# Side-chain swaps in a nanobody against ActR

The target was the response regulatory domain of the acid tolerance regulatory protein ActR from Sinorhizobium medicae.

Target sequence: SLLIVDDDTAFLRRLARAMEARGFAVEIAESVAEGIAKAKTRPPKHAVIDLRLGDGSGLDVIEAIRGRRDDTRMIVLTGYGNIATAVNAVKLGALDYLAKPADADDILAALIQRP

Starting nanobody, numbered sequentially along the chain: QVQLQESGGGLVQAGGSLRLSCAASGTTVSTNVMGWYRQAPGKEREFVATIYVDGGTNYADSVKGRFTISRDNAKNTVYLQMNSLKPEDTAVYYCAVLDLEYSGDLYWGQGTQVTVSS

The predicted pose of the binder on its target:
């Protein structure tokens, strides 16, 4: 399964469709609170998490996932000026970060390229 | 147990062609993401091509228009057709699968050597 967390609803839905076409079973969340709830209910094998969300930091979602399982492969999306937070996400166990805009091909390449 | 076995590598003159094969067992090429990567001496492993579950493809800029990834679902095999080969294509080529159907894990083959002479 793949959990995508991003508060840009149009981007979120478009990315979810693109990842489903590529073979993923996708769940979406539009907020930190929703992301945490879904991570606790059904911990995902893969995740794509936007660091800046309307109700807080995507780092809290990363921590919630790690609290349930330690083998989730996570990619973090970052906007301009969020590099320090993205580095912290990698320290918490994310595989890598990508600057927005990022498309499904960029994200899948990052998920595959890192062991 | 997922196993990927590459074949078809060898020595070829610049401008020539080769077709690599990746026979898969323990996973199904049509329901998972399959890809080719390569590693030249002294360099990091780099992306070459991916074929997705829906049949869509993606290529590195350095190989676009020259390489084609495809699959034969009946043979559970993925191919990389390499045309107009250049000396800079010399590398060990690896097949990979992201097994989305079961484990969610990434598996690699042992690699096949491609050498392009000028």
């Amino acid at each position: 399964s793949l959990l995508i967390v991003d508060d840009d609803t149009a981007f979120l839905r478009r990315l979810a469709r693109a990842m489903e076409a590529r073979g993923f079973a996708v769940e979406i969340a539009e907020s930190v609170a929703e992301g945490i709830a879904k991570a606790k209910t059904r911990p995902p094998k893969h995740a794509v998490i936007d660091l800046r969300l309307g109700d807080g930091s995507g780092l809290d979602v990363i921590e919630a996932i790690r609290g349930r399982r330690d083998d989730t492969r996570m990619i973090v999306l970052t906007g301009y000026g969020n590099i320090a937070t993205a580095v912290n996400a990698v320290k918490l166990g994310a595989l890598d970060y990508l600057a927005k805009p990022a498309d499904a091909d960029d994200i899948l390449a990052a998920l595959i390229q890192r062991p | 147990q997922v196993q990927l076995q590459e074949s078809g590598g060898g020595l070829v003159q610049a401008g020539g062609s080769l077709r690599l094969s990746c026979a898969a067992s323990g996973t199904t090429v049509s329901t998972n993401v399959m890809g080719w990567y390569r590693q030249a001496p002294g360099k990091e492993r780099e992306f070459v091509a991916t074929i997705y579950v829906d049949g869509g493809t993606n290529y590195a800029d350095s190989v676009k228009g020259r390489f084609t990834i495809s699959r034969d679902n009946a043979k559970n095999t993925v191919y990389l057709q390499m045309n107009s080969l250049k000396p800079e294509d010399t590398a060990v080529y690896y097949c990979a699968v992201l097994d989305l159907e079961y484990s969610g894990d990434l598996y690699w083959g042992q690699g096949t050597q491609v050498t392009v002479s000028s």

Every structure and binding outcome described here was computed, not measured.

## Mutant 1: L100F/G104H

Binder L100 and G104, both in CDR3, had no assignable partners because the starting nanobody could not be placed reliably on the target. The mutant ranked worse. With the larger rings it still lacked a dependable pose, so contacts offered no explanation.

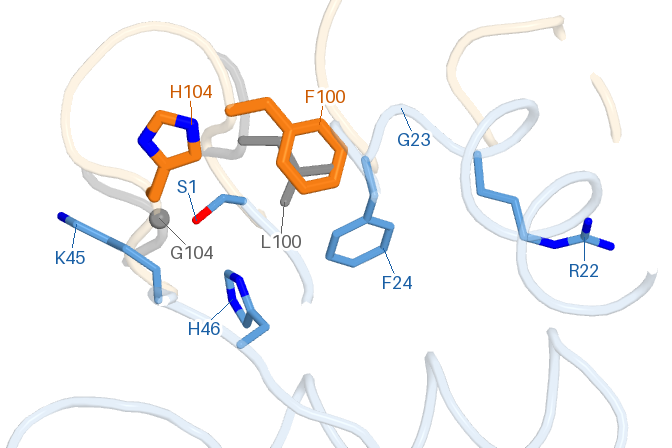
L100F/G104H near target S1, R22, G23, F24, K45 and H46, with old side chains in gray, new ones in orange and target residues in blue. Here and below, any dashes link polar atoms that lie close in one sampled model; some don't hold up in repeat predictions, and the text doesn't count them.

## Mutant 2: D99E

Binder D99, also in CDR3, likewise had no known partners. Lengthening this acid by a methylene was computed to be favorable, and the mutant became the incumbent, the running best on which further swaps were made. The nanobody now had an interpretable pose, yet E99 made no consistent contact with the target. Any benefit was perhaps indirect, through the shape of the loop.

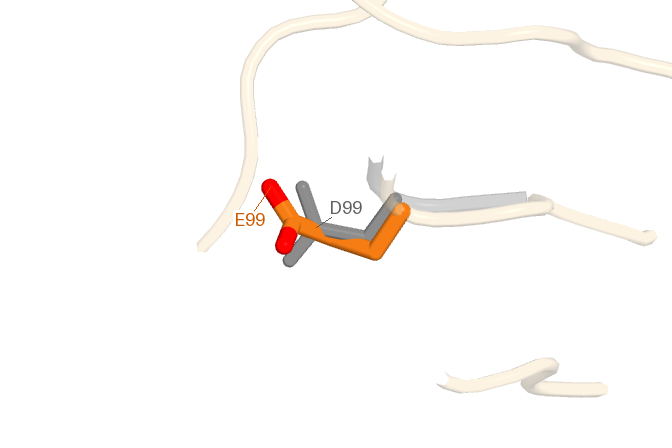
D99E, with no target residue near enough to draw.

## Mutant 3: Y52A/L100G

In the incumbent, CDR2 residue Y52 lay against target R22, D105 and L108 and hydrogen-bonded to that aspartate. Binder L100 rested on target G23 and F24. The mutant was expected to be a much weaker binder, and its placement became uncertain. Removing the ring and the leucine side chain probably stripped away useful packing, though their separate costs could not be told apart.

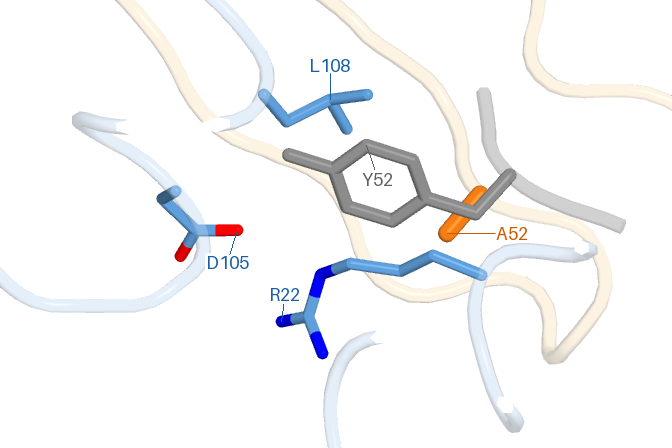
Y52A beside target R22, D105 and L108.

## Mutant 4: T50L

Binder T50, in CDR2, had no lasting contact with the target. With leucine there, the design ranked far better and became the incumbent, carrying D99E/T50L.

L50 nestled against L108, A109 and I112 on a target helix. Elsewhere, binder Y37 gained a hydrogen bond to the backbone of target A109, binder F47 settled against that alanine, and binder L98 met target H46. The longer, nonpolar side chain apparently reached a hydrophobic patch that threonine could not cover, helping its neighbors to seat as well.

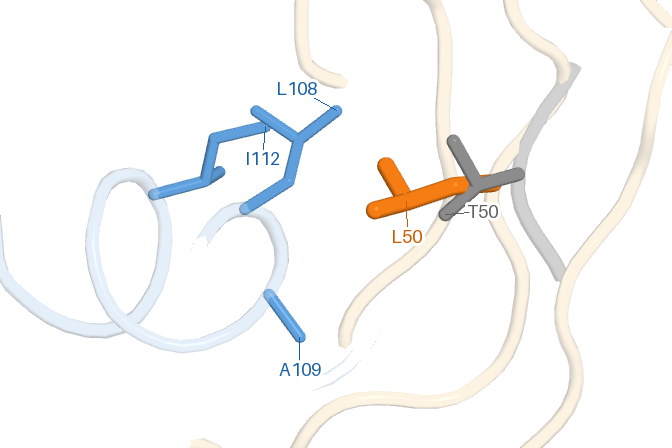
T50L facing target L108, A109 and I112.

## Mutant 5: L98N

CDR3 residue L98 sat against target F24, H46 and I112. The swap to asparagine was computed to be highly unfavorable, and no reliable pose remained. Asparagine is close to leucine in size, so polarity was the likely problem: an amide is costly to bury against phenylalanine and isoleucine, whose side chains offer it no hydrogen-bond partner.

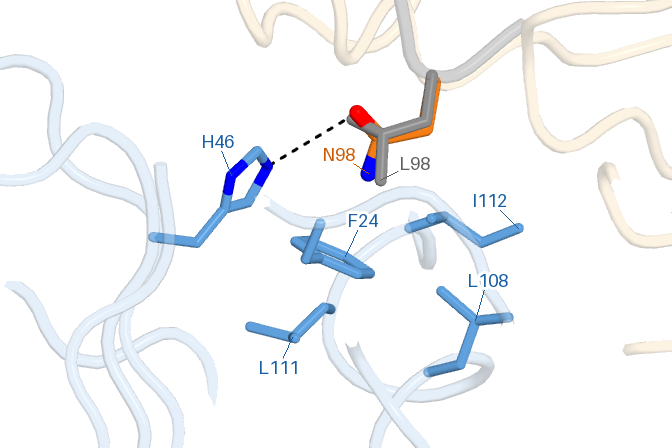
L98N among target F24, H46, L108, L111 and I112.

## Mutant 6: V33L/G104E

Binder V33, in CDR1, touched target L108, while the backbone of binder G104 hydrogen-bonded to target H46. This pair ranked far worse than the incumbent.

L33 still met target L108. E104 traded the H46 bond for one to the backbone of target S1 and leaned on target K45. Binder V53 also lost its contacts with target R22 and G23, including a backbone hydrogen bond. Added bulk at either site may have shifted the loops.

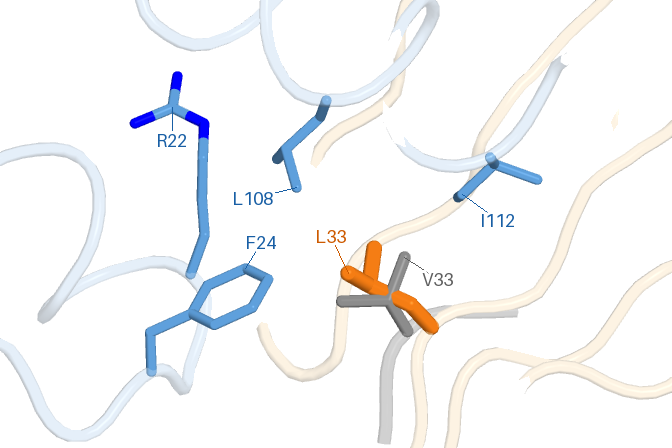
V33L near target R22, F24, L108 and I112.

## Mutant 7: G104P

Here binder G104, with its backbone bond to target H46, was changed alone. The proline mutant was expected to bind far more weakly.

P104 only grazed target K45, and the H46 bond was gone. Binder E99 and Y102 gained backbone hydrogen bonds to that lysine, but binder D105 lost its salt bridge to it and merely rested against it. Glycine permits backbone angles that proline forbids, so CDR3 was probably forced into a less suitable shape.

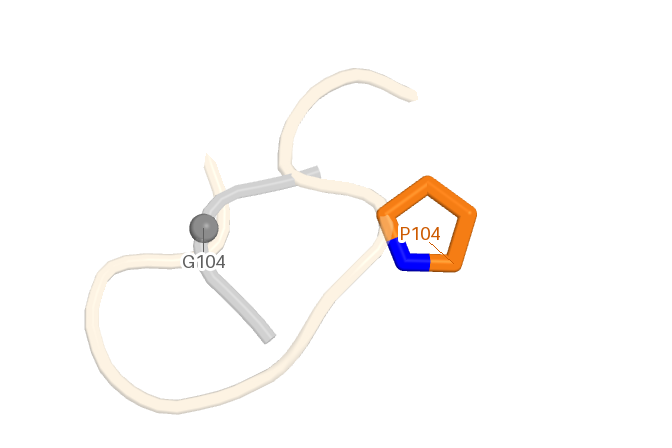
G104P, with the old binder superimposed on the new pose and no target residue close enough to draw.

## Mutant 8: D54L/N58Y

In CDR2, D54 contacted target A21 and N58 contacted target D105. Together the swaps were computed to be unfavorable.

L54 scarcely reached target A21, while Y58 stayed against target D105 and added a hydrogen bond to target D106. However, binder L50 lost target I112, and binder V53 lost its packing and backbone bond with target R22. The new bond seemingly did not repay the disturbance nearby.

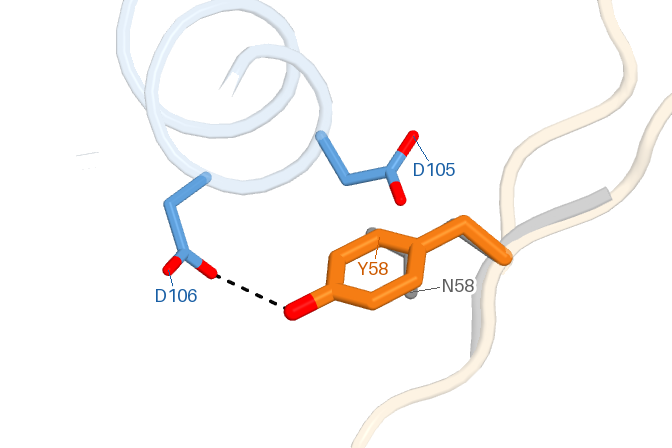
N58Y beside target D105 and D106.

## Mutant 9: L50G/L106K

Binder L50 covered target L108, A109 and I112, and CDR3 residue L106 also pressed on that isoleucine. The mutant ranked far worse and could not be positioned with confidence. Glycine presumably left a gap, while lysine brought a charge to a nonpolar surface. Either could have been responsible.

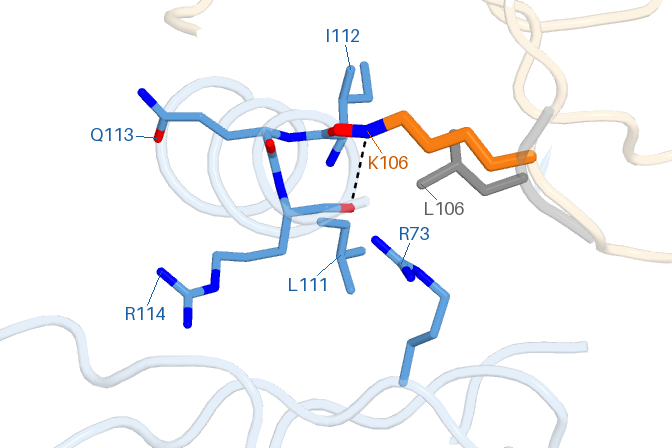
L106K near target R73, L111, I112, Q113 and R114.

## Mutant 10: L50I

This swap replaced binder L50, the partner of target L108, A109 and I112, with its isomer. A weaker binder was predicted. I50 only brushed target L108 and I112 and no longer met A109. Isoleucine branches closer to the backbone, which suggested that shape mattered here as well as hydrophobicity.

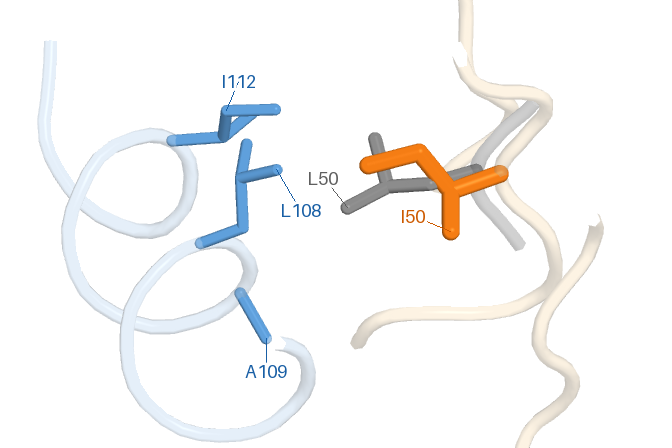
L50I facing target L108, A109 and I112.

## Mutant 11: S103T

CDR3 residue S103 made only glancing contact with target K45. The threonine mutant ranked about level with the incumbent, which was retained. T103 touched the lysine just as lightly, so the extra methyl apparently had little to do. Binder L98 lost its contact with target H46 at no evident cost.

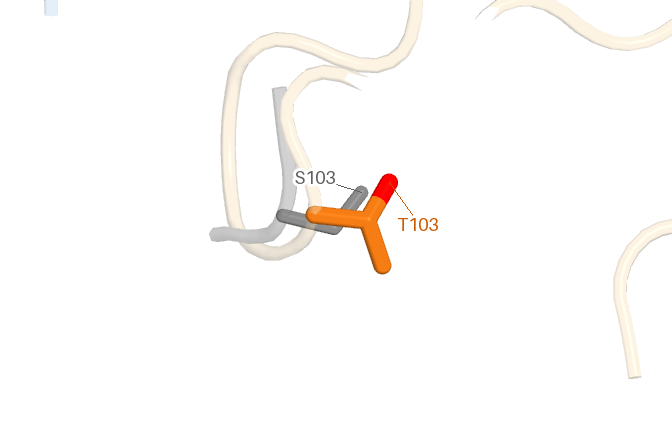
S103T, with no target residue within drawing range.

## Mutant 12: D105T

The binder's own D105, in CDR3, formed a salt bridge with target K45 while lying near the like-charged target D71. Threonine was computed to be strongly unfavorable, and the pose became unreliable. A neutral hydroxyl cannot replace a charge pair, and the attraction to the lysine probably mattered more than any repulsion from the nearby acid.

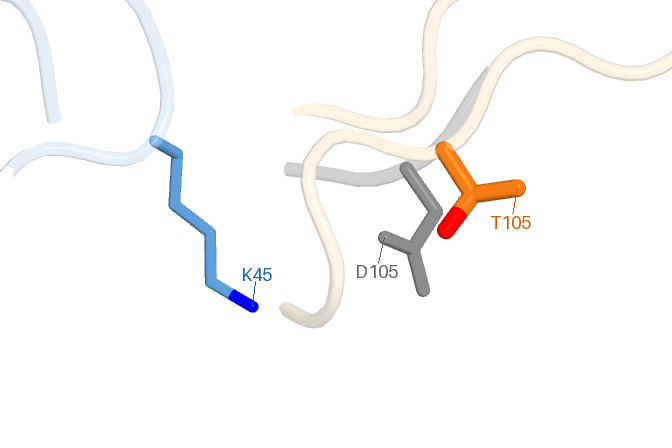
Binder D105T beside target K45.

## Mutant 13: D105V

Binder D105, still paired with target K45, was next changed to valine. The design ranked far worse, again without a trustworthy placement. Polar and nonpolar replacements had now fared alike, pointing to a need for the negative charge, although the branched shape they share may also have strained the loop.

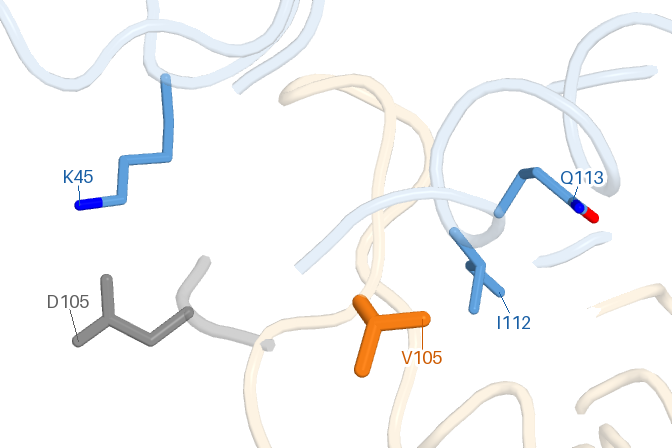
Binder D105V near target K45, I112 and Q113, with the mutant superimposed on the earlier design's pose.

## Mutant 14: V53G/E101P

CDR2 residue V53 lay against target R22 and G23 and shared a backbone-to-backbone hydrogen bond with R22. CDR3 residue E101 had no regular partner. The mutant was expected to be a stronger binder and became the incumbent, adding both swaps to D99E/T50L.

G53 kept no consistent contact, while P101 skimmed target S1, G23, F24 and A25. Binder Y52, D54 and L98 lost their packing against target D105, A21 and H46, respectively. These contacts did not readily explain the gain. Proline may have steadied CDR3, or glycine relaxed CDR2, but neither was tested alone.

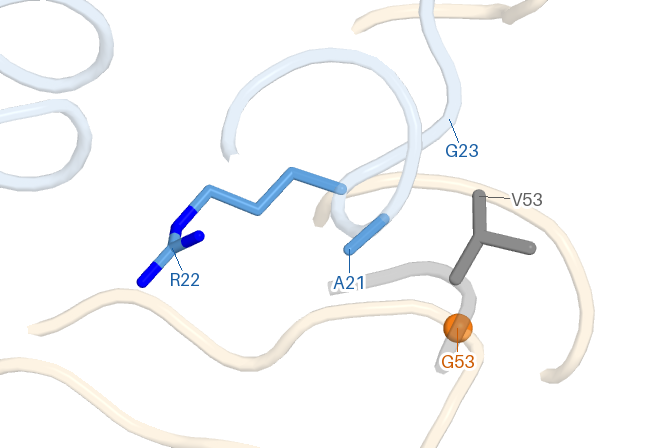
V53G beside target A21, R22 and G23.

## Mutant 15: V33N

In the new incumbent, binder V33 still rested on target L108. Asparagine was computed to be unfavorable. N33 kept that contact and added a hydrogen bond to the backbone of target R22. The bond probably failed to cover the cost of drawing an amide out of water and setting it beside a leucine.

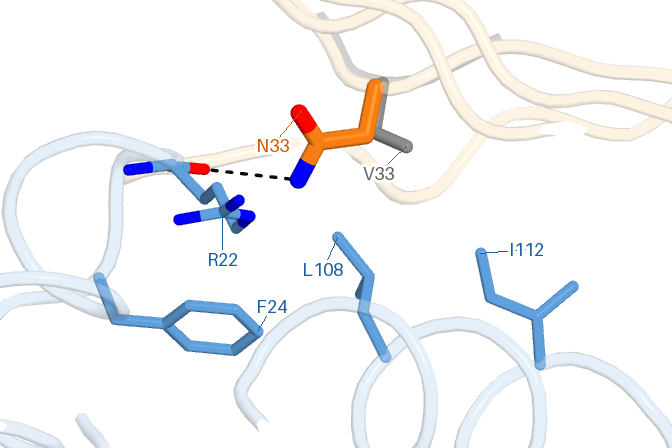
V33N near target R22, F24, L108 and I112.

## Mutant 16: L50T

Binder L50, still seated on target L108, A109 and I112, was returned to its original threonine. The reversion ranked worse. T50 made only faint contact with target L108, and binder framework residue W108 lost its hold on target P115. As before, the shorter side chain seemed unable to span the patch.

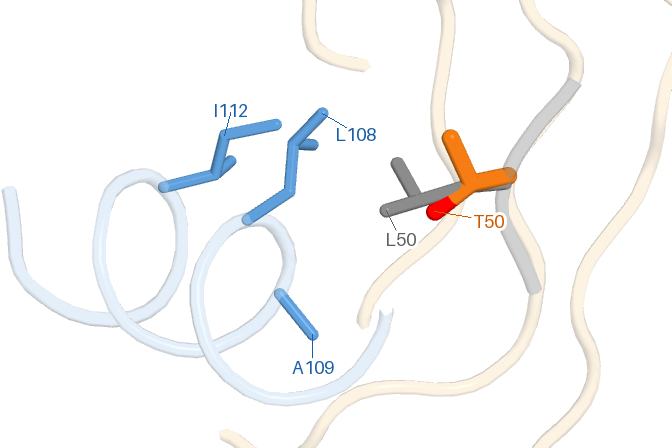
L50T facing target L108, A109 and I112.

## Mutant 17: L50F

Phenylalanine was then put in place of binder L50 opposite target L108, A109 and I112. A far weaker binder was expected, and no convincing pose emerged. The rigid ring was probably too bulky for a space that leucine fitted.

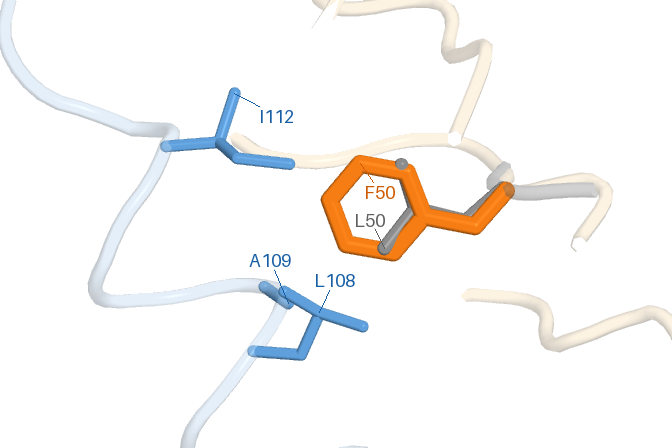
L50F near target L108, A109 and I112, with the mutant overlaid on the earlier design's pose.

## The resulting design

The best design overall was mutant 14, carrying T50L/V53G/D99E/E101P. It ranked far better than the starting nanobody, and its interface was predicted with moderate confidence.

Final sequence: QVQLQESGGGLVQAGGSLRLSCAASGTTVSTNVMGWYRQAPGKEREFVALIYGDGGTNYADSVKGRFTISRDNAKNTVYLQMNSLKPEDTAVYYCAVLELPYSGDLYWGQGTQVTVSS

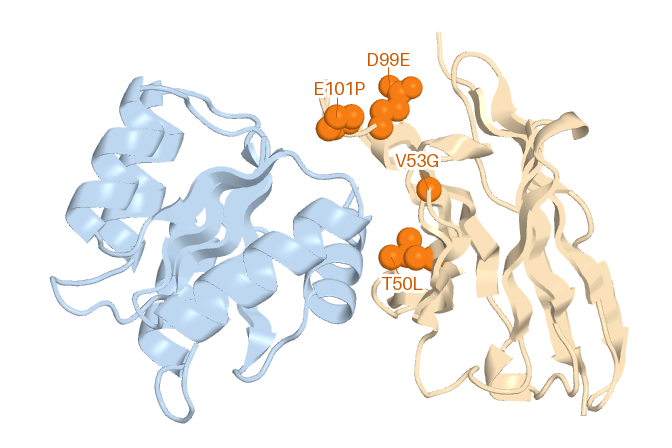
The whole final complex, with the target in pale blue, the binder in pale orange and side chains that differ from the start as orange spheres.

## What this target wants from a binder

The predictions favored well-fitted nonpolar side chains over target L108, A109, I112 and F24. At binder position 50, leucine did better than threonine, isoleucine or phenylalanine. Binder V33 and L98 were preferred to asparagine. Binder Y52, L100 and L106 extended the packing, although they were changed only in paired swaps.

Around that core, the models favored an aspartate at binder 105 to pair with target K45, and the flexible glycine at binder 104. They also favored E99 and the G53/P101 pair in the binder, for reasons the contacts left unclear, while position 103 accepted serine or threonine.

The binder framework contributed predicted contacts that no swap tested. Y37 and F47 engaged target A109, E44 formed a salt bridge with target R114, the R45 backbone bonded to target Q113, and W108 lay against target I112 and P115.

The predictions argued against polar groups on the hydrophobic patch, too much or too little bulk at binder 50, proline at binder 104 and loss of the charge at binder 105. An added hydrogen bond was no guarantee of better predicted binding when the surrounding fit suffered.